# Mutating a minibinder against an Azospirillum cupin

The target was a cupin from Azospirillum.

Target sequence: MSDARFGSLLEGLPAHPQPDEILTTLAALPGTRIERIVSTGQSSPDGFWYDQAWDEFVLLVAGAATLQVEGEGDRMLTPGDWALLPARTRHRVAATTASEPTVWLAVHVGEPAGEPG

Starting minibinder sequence: GKEDIRLAREFVKKMQDGVKFSDEEIIENKKRFYRYLKENEASKEDIVLLYGFIQLVRRFGPGDSPEYKKYLKELQKIYRRLMQ

Predicted complex (target, then binder):
């Protein structure tokens, strides 16, 4: 049996809006975790900020979103757009479109050891 | 209702003790907490703290990170207030 694994970020997407984002860990490697996030209109409530102690690279693969970094203006993302969020960069997702799934690929570097999803 | 807050209390205590939960269990407890907070006219700040706790647990799991500890600590303050 091969240790190689294959998949598509665009498979298994919901046909209808969901109550919660769909989270999938794609890889859990030493020092690196890669996840798919599927949003169907969810956004960060006013006052919520992510403030991770590790670096995150995020790529928008489908859909549309607005990413907000504290103290900076909103940044609209469309497919192919990415952001590198160094440790302690406070950020939030101000909006995701409700008209189609928004698919993100997130790469976490230096995340404290956790469990595979 | 009172059952919702009892189960939410148990969930929070288990998180403090390092118990790991499936995503389904986390979402079910979110629904209980959210329902209780709405029934008790919780502030927007309380809703944000619940969101933050749940979102961090779902994405990053329970642990020792400063973010997780912050939200857990604040959620426990809400919990103690509601038990008065």
């Amino acid at each position: 049996m091969s240790d190689a694994r294959f998949g598509s970020l665009l498979e298994g997407l919901p046909a209808h809006p969901q109550p919660d984002e769909i989270l999938t860990t794609l890889a859990a490697l030493p020092g690196t975790r890669i996840e798919r996030i599927v949003s169907t209109g969810q956004s960060s409530p006013d006052g919520f900020w992510y403030d991770q102690a590790w670096d995150e690279f995020v790529l928008l693969v489908a859909g549309a979103a607005t990413l907000q970094v504290e103290g900076e203006g909103d940044r609209m993302l469309t497919p192919g757009d990415w952001a590198l969020l160094p440790a302690r960069t406070r950020h939030r997702v101000a909006a995701t479109t409700a008209s189609e799934p928004t698919v993100w690929l997130a790469v976490h570097v230096g995340e404290p050891a956790g469990e595979p999803g | 209702g009172k059952e919702d807050i009892r189960l939410a209390r148990e969930f929070v205590k288990k998180m403090q003790d390092g118990v790991k939960f499936s995503d389904e269990e986390i979402i079910e407890n979110k629904k209980r907490f959210y329902r209780y907070l709405k029934e008790n006219e919780a502030s927007k700040e309380d809703i944000v703290l619940l969101y933050g706790f749940i979102q961090l647990v779902r994405r990053f799991g329970p642990g020792d990170s400063p973010e997780y500890k912050k939200y857990l600590k604040e959620l426990q303050k809400i919990y103690r207030r509601l038990m008065q």

All structures, and all verdicts on whether a mutation helped, hurt or preserved binding, were computed rather than measured.

## Round 1

Binder lysine 30, which formed a salt bridge from helix 2 to target Asp20, was mutated to isoleucine. The variant looked like a far worse binder in prediction than the starting design, which remained the reference (the best design so far). It could not be placed on the target with confidence, suggesting that the salt bridge helped hold the starting pose.

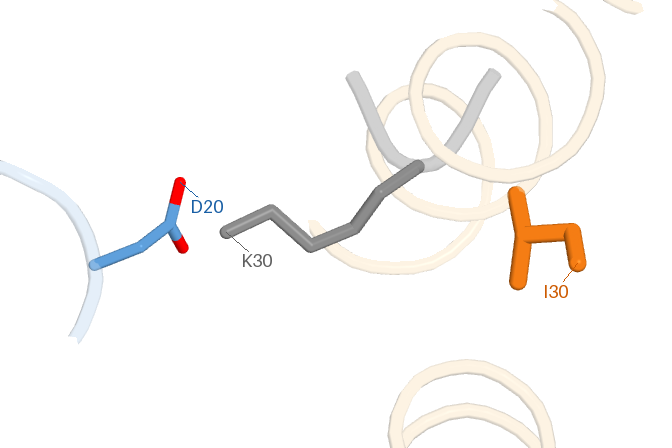
Lysine 30 to isoleucine near target Asp20, with the old side chain gray, the new one orange and target residues blue. Dashes in these pictures mark polar contacts in a single prediction; only those that persist from model to model count as bonds in the text.

## Round 2

Binder helix 3 received tyrosine 51 to leucine and arginine 59 to threonine. Tyr51 had rested on target Pro45 and Phe48, while Arg59 had lain against target Leu23 and Tyr50 and formed salt bridges with Glu35 and Glu56. Adding the pair was predicted to make binding weaker, and it was dropped.

Leu51 kept only target Pro45, Thr59 merely grazed Leu23 and Glu35, and the pose shifted. Either reduced aromatic packing or lost charge pairing could have been responsible.

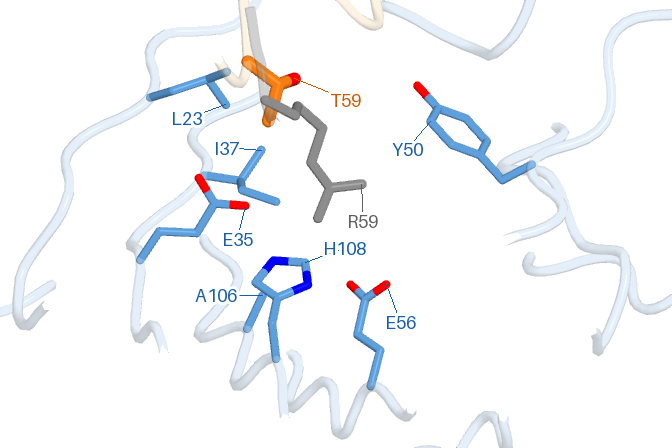
Arginine 59 to threonine among target Leu23, Glu35, Tyr50 and Glu56.

## Round 3

Lysine 20, in a binder loop and salt-bridged to target Glu115, was mutated to histidine. After this mutation, predicted affinity was about level with the reference, which stayed in place. His20 made no lasting target contact, so this bridge between loops was probably worth little, as is common for charge pairs exposed to water.

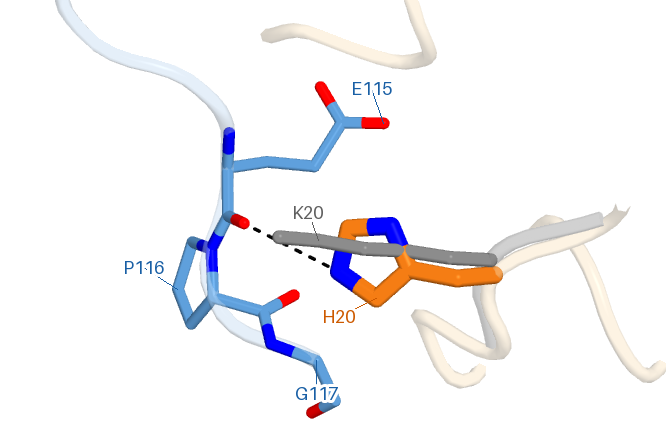
Lysine 20 to histidine near target Glu115, Pro116 and Gly117.

## Round 4

Binder tyrosine 51, the partner of target Pro45 and Phe48, was mutated to methionine. Introducing it sharply decreased the computed affinity, and tyrosine was retained. Met51 only brushed target Pro45 and no longer packed against Phe48. A flat ring likely suited these proline and phenylalanine surfaces better than a flexible chain, consistent with the leucine in round 2.

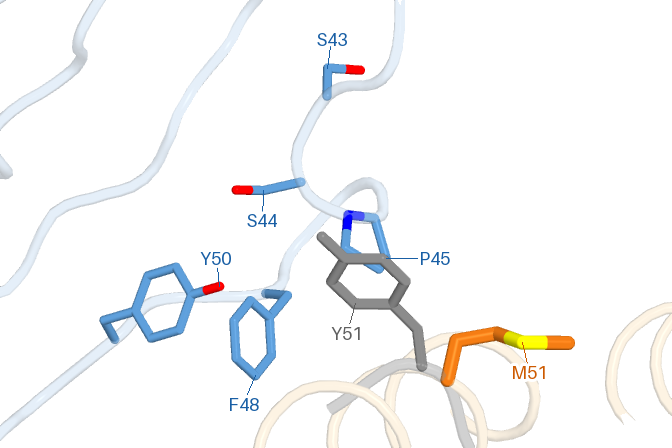
Tyrosine 51 to methionine beside target Ser44, Pro45 and Phe48.

## Round 5

The binder received glycine 52 to methionine, phenylalanine 60 to alanine and glutamate 67 to aspartate. Gly52 had grazed target Phe48, and Phe60 had nestled among target Tyr50, Gln52, Trp54 and His108. Glu67 had hydrogen-bonded to the target backbone at Gln52 and Ala53 and paired with Arg88. Under these mutations, modelled affinity moved steeply downward, and none was kept.

In a shifted pose, Met52 lay against target Phe48, Ala60 scarcely reached target Arg33, and Asp67 had no steady partner. Added bulk at 52 or either shortened side chain might have upset the fit.

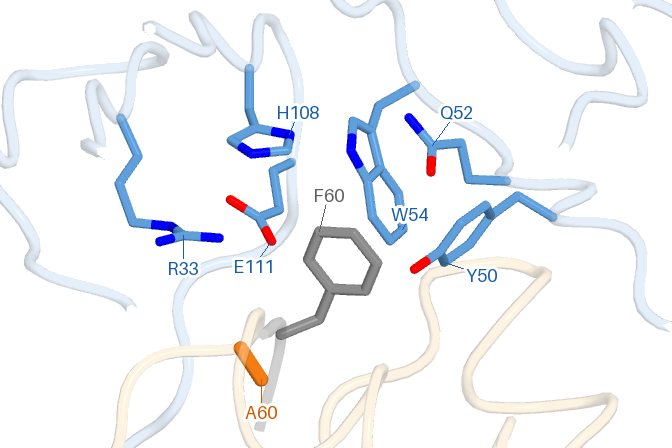
Phenylalanine 60 to alanine among target Arg33, Tyr50, Gln52, Trp54 and His108.

## Round 6

Tyrosine 51 to phenylalanine was combined with arginine 59 to proline. Binder Tyr51 had covered target Pro45 and Phe48, and Arg59 had paired with target Glu35 and Glu56. The combination was expected to weaken binding severely and was discarded.

No reliable pose emerged. Proline lacks the backbone amide hydrogen that a helix relies on, making it the likelier cause, although the phenylalanine was never tested alone.

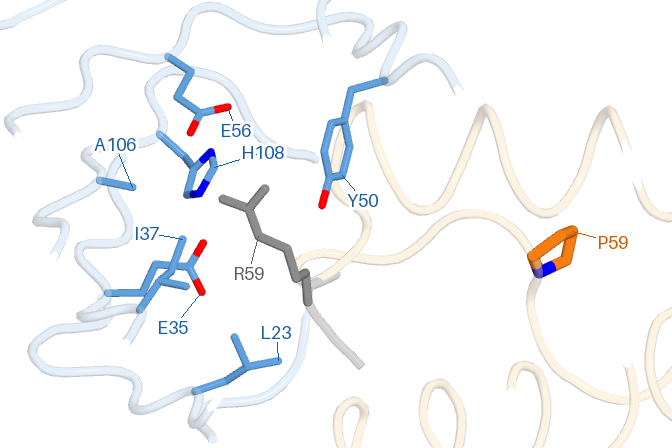
Arginine 59 to proline, laid onto the reference pose, near target Leu23, Glu35, Tyr50 and Glu56.

## Round 7

The binder received methionine 15 to arginine in helix 1 and leucine 56 to valine in helix 3. Met15 had lacked a steady contact, whereas Leu56 had leaned on target Tyr50. The variant looked like a better binder in the model and became the reference.

Arg15 lay against target Trp54 and formed a salt bridge with Glu111, while Val56 made no lasting contact. The pose shifted, bringing binder Gln16 onto target Tyr50 and Asp51 and separating binder Lys30 from target Asp20. Engaging helix 1 plausibly outweighed the losses, but neither mutation could be credited alone.

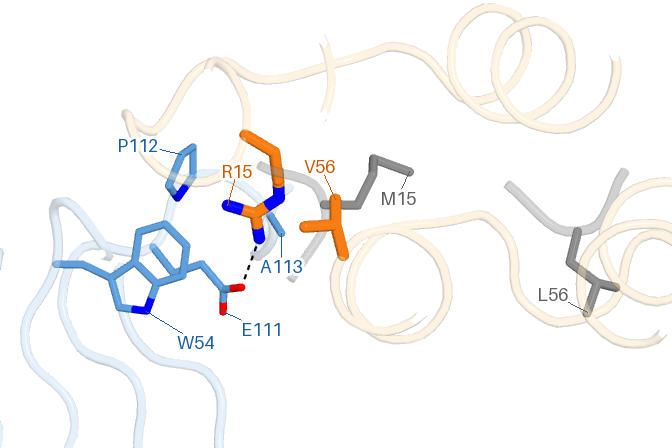
Methionine 15 to arginine and leucine 56 to valine, with the old binder laid onto the new pose, near target Trp54 and Glu111.

## Round 8

Binder lysine 30, now without a steady target partner, was again mutated to isoleucine. Adding it was predicted to make binding tighter, and this variant became the reference.

Ile30 made no steady contact either, and small changes elsewhere, such as binder Phe60 settling against target Arg33, did not clearly explain the gain. The contrast with round 1 probably arose because there was no longer a salt bridge to lose.

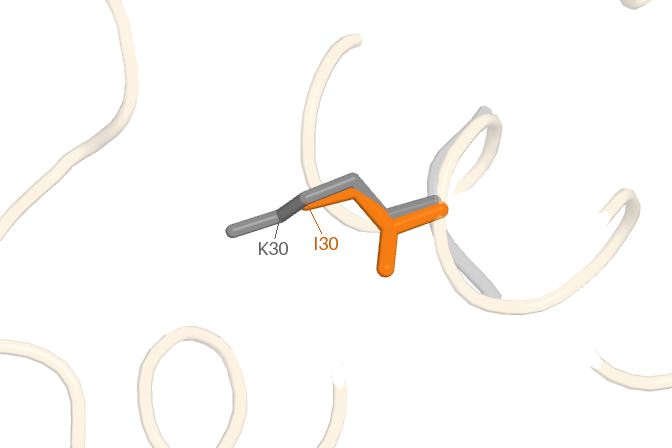
Lysine 30 to isoleucine, with no target residue close enough to be drawn.

## Round 9

The binder mutations were arginine 15 to lysine, arginine 59 to glutamine and phenylalanine 60 to tyrosine. Arg15 had paired with target Glu111 and Arg59 with target Glu35, while Phe60 had touched target Arg33, Glu111 and Gly114. After these mutations, predicted affinity roughly matched the reference, which was retained.

Lys15 and Gln59 made only glancing contacts, but Tyr60 hydrogen-bonded to target Arg33 and Glu111, and binder Arg58 gained a salt bridge to target Glu21. Either the gains offset the lost bridges, or those bridges mattered little in this pose.

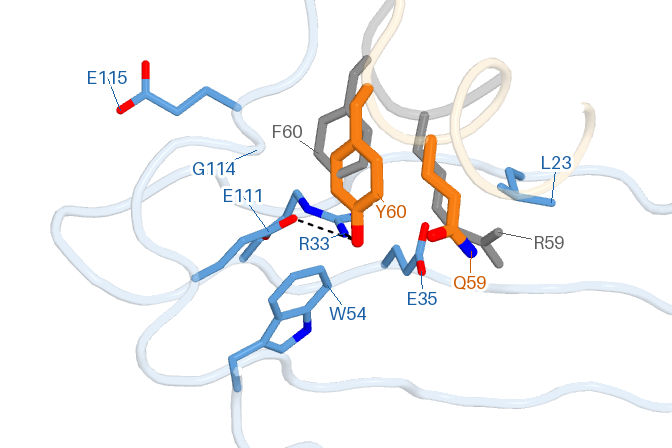
Phenylalanine 60 to tyrosine and arginine 59 to glutamine near target Leu23, Arg33, Glu35 and Glu111.

## Round 10

The binder received glutamine 16 to tyrosine, glycine 18 to leucine and glycine 52 to methionine. Gln16 had hydrogen-bonded to the target backbone at Asp51 and Ala53. Gly18 had skimmed target Ala53, Trp54 and Pro112, and Gly52 target Phe48. Introducing the set greatly decreased the modelled affinity, so it was dropped.

Tyr16 and Leu18 added packing around target Trp54, and Met52 against target Phe48. However, binder Arg15 lost its bridge to target Glu111, and binder Gln55 its hydrogen bond to target Tyr50. The extra bulk may have pushed polar partners apart.

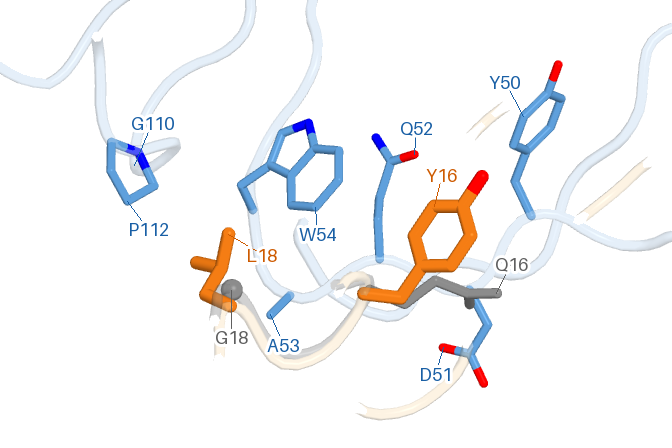
Glutamine 16 to tyrosine and glycine 18 to leucine near target Tyr50, Asp51, Ala53, Trp54 and Pro112.

## Round 11

Arginine 58 to lysine was paired with phenylalanine 60 to tyrosine. Binder Arg58 had touched target Leu23 and hydrogen-bonded to the Glu21 backbone, and Phe60 had rested on target Arg33, Glu111 and Gly114. Under these mutations, computed affinity hardly moved, and the reference stood.

Lys58 reproduced the arginine's contacts, and Tyr60 again hydrogen-bonded to target Arg33 and Glu111. Those bonds perhaps only repaid the cost of taking the hydroxyl out of water.

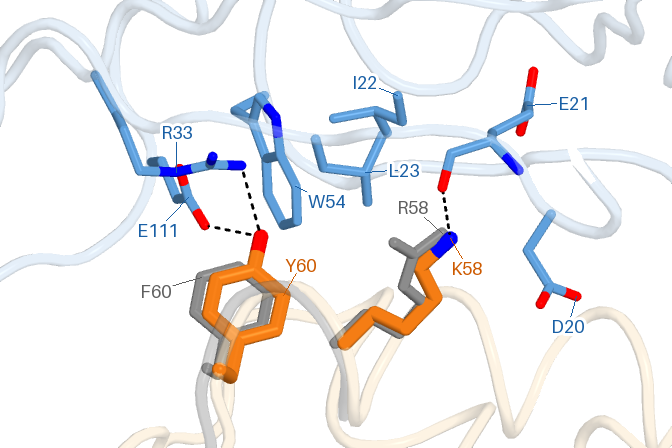
Phenylalanine 60 to tyrosine and arginine 58 to lysine near target Glu21, Leu23, Arg33 and Glu111.

## Round 12

The binder received valine 48 to isoleucine, phenylalanine 60 to leucine and aspartate 64 to methionine. Val48 had touched target Phe48, Phe60 had lain on target Arg33, Glu111 and Gly114, and Asp64 had no steady partner. The set was expected to leave binding about as it was, and was not adopted.

Ile48 additionally reached target Gly47, while Leu60 and Met64 made no lasting contact. The ring at 60 seemed dispensable in this design, unless the isoleucine compensated for it.

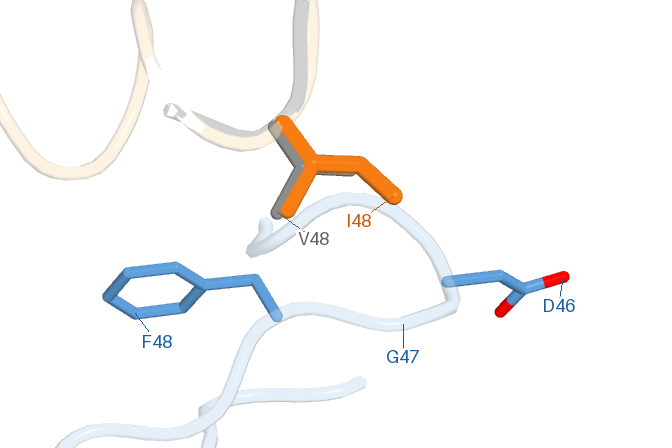
Valine 48 to isoleucine beside target Asp46, Gly47 and Phe48.

## Round 13

Binder aspartate 17, salt-bridged from helix 1 to target Arg88, was mutated to leucine. In prediction, the variant looked like a worse binder than the reference, and aspartate stayed. Leu17 only brushed target Ala53, Arg88 and Pro112, and binder Gln16 lost its hydrogen bond to the target Asp51 backbone. The charge pair probably helped seat this part of the helix.

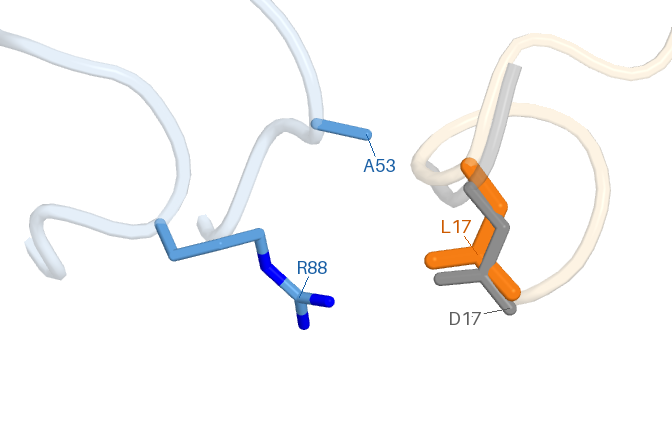
Aspartate 17 to leucine near target Ala53 and Arg88.

## Round 14

The binder mutations were arginine 15 to leucine, valine 56 to phenylalanine and arginine 81 to glutamate. Only Arg15 had held a steady contact, its bridge to target Glu111. Adding the set was predicted to make binding tighter, and it was carried into a new reference.

Phe56 packed against target Tyr50 and Trp54, Leu15 grazed Trp54, and Glu81 had no steady partner. Binder Phe60 also reached target Trp54, and binder Gln55 hydrogen-bonded to target Glu21. Aromatic packing around Phe56 was a plausible source of the gain, though no variant isolated it.

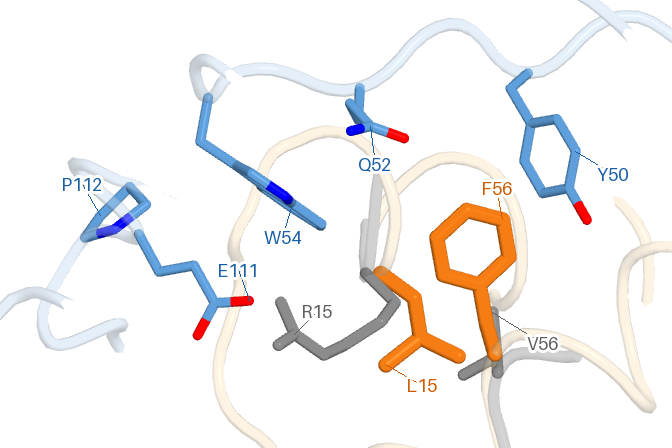
Arginine 15 to leucine and valine 56 to phenylalanine near target Tyr50, Trp54 and Glu111.

## Round 15

The binder received glutamate 25 to glycine, glutamine 76 to histidine and arginine 80 to leucine. Glu25 had no steady contact. On helix 4, Gln76 had touched target Asp20, while Arg80 had paired with Asp20 and rested on Pro19. After these mutations, the binder showed a predicted loss in affinity, and the reference was kept.

His76 hydrogen-bonded to target Asp20, and Leu80 retained Pro19 without the salt bridge. Binder Tyr51 and Gln55 lost hydrogen bonds to target Ser44 and Glu21, respectively. These losses may have been responsible, or Gly25, still off the interface, may have loosened helix 2.

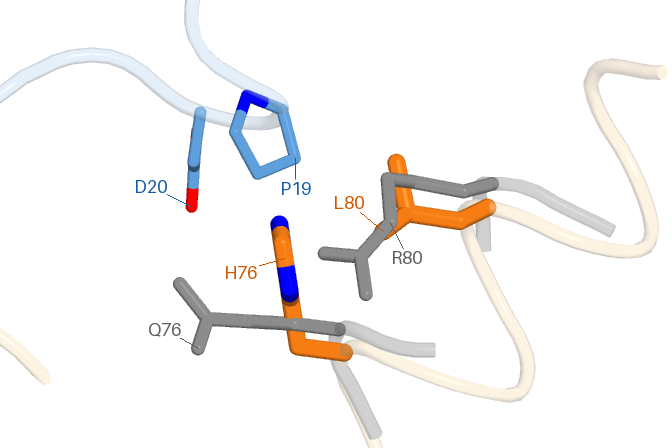
Glutamine 76 to histidine and arginine 80 to leucine beside target Pro19 and Asp20.

## Round 16

The binder mutations were lysine 20 to leucine, phenylalanine 56 to tyrosine and glutamine 76 to leucine. Lys20 had skimmed the target's tail from Gly114 to Gly117, Phe56 had lain on target Tyr50 and Trp54, and Gln76 on target Asp20. Introducing them left computed affinity essentially unchanged, so the reference remained.

Leu20 reached target Pro112, Tyr56 kept only target Trp54, and Leu76 still touched target Asp20. Small gains and losses may have cancelled.

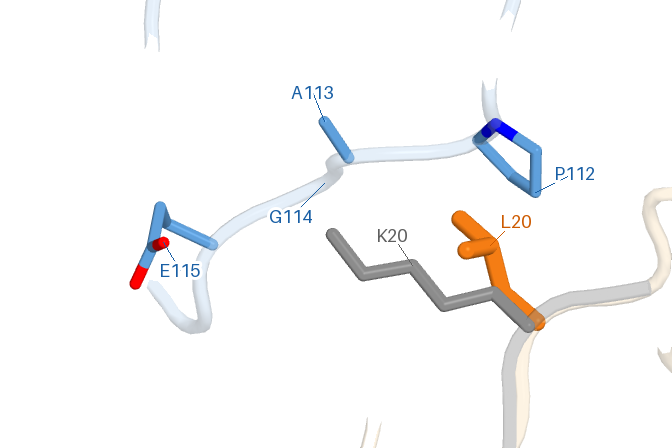
Lysine 20 to leucine near target Pro112, Gly114 and Glu115.

## Round 17

Lysine 14 to glutamine was combined with glycine 52 to phenylalanine. Binder Lys14 had no steady partner, and Gly52 had just reached target Phe48. Under this pair, predicted affinity moved far downward, and neither was kept.

Gln14 stayed off the interface, Phe52 pressed against target Phe48, and binder Tyr51 lost its hydrogen bond to target Ser44. As in rounds 5 and 10, bulk at 52 probably kept helix 3 from seating closely, although other mutations accompanied it each time.

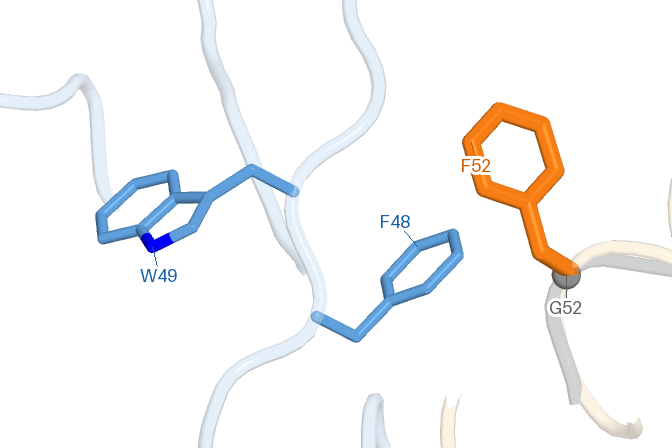
Glycine 52 to phenylalanine beside target Phe48 and Trp49.

## The final design and what the target wanted

The best design came from round 14 and was predicted to bind far better than the start, with a confidently modelled interface. Its net mutations were methionine 15 to leucine, lysine 30 to isoleucine, leucine 56 to phenylalanine and arginine 81 to glutamate.

Final sequence: GKEDIRLAREFVKKLQDGVKFSDEEIIENIKRFYRYLKENEASKEDIVLLYGFIQFVRRFGPGDSPEYKKYLKELQKIYRELMQ

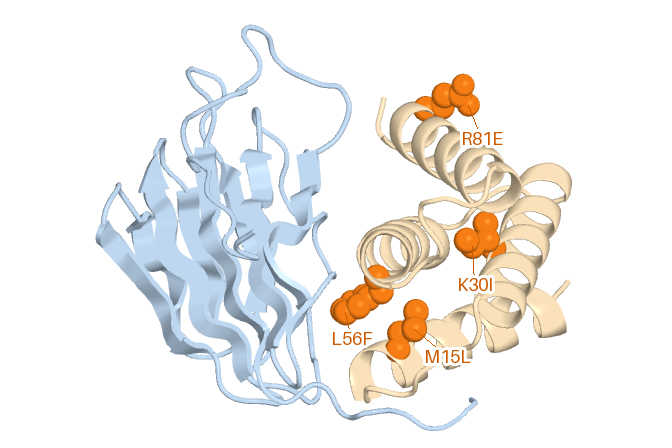
The final complex, with the target pale blue, the binder pale orange and side chains that differ from the start as orange spheres.

The predictions favored an aromatic face on binder helix 3, with Tyr51 against target Pro45 and Phe48 and, less certainly, a ring at 56 against target Trp54. Between them, Gly52 appeared to leave room for target Phe48, and Gln55 hydrogen-bonded to target Glu21 and Tyr50. Binder positions 20, 48, 58 and 60 tolerated some substitutions, as did 59 with glutamine.

Around that face, the predictions favored complementary polar groups, most clearly an acid at binder 17 for target Arg88. Binder Gln16 on the target backbone, Arg59 opposite target Glu35 and Arg80 opposite target Asp20 had support only from combined mutations. The predictions disfavored a nonaromatic residue at binder 51 and leucine at 17, and probably also bulk at 52, proline within helix 3 and extra packing gained at the expense of established polar contacts.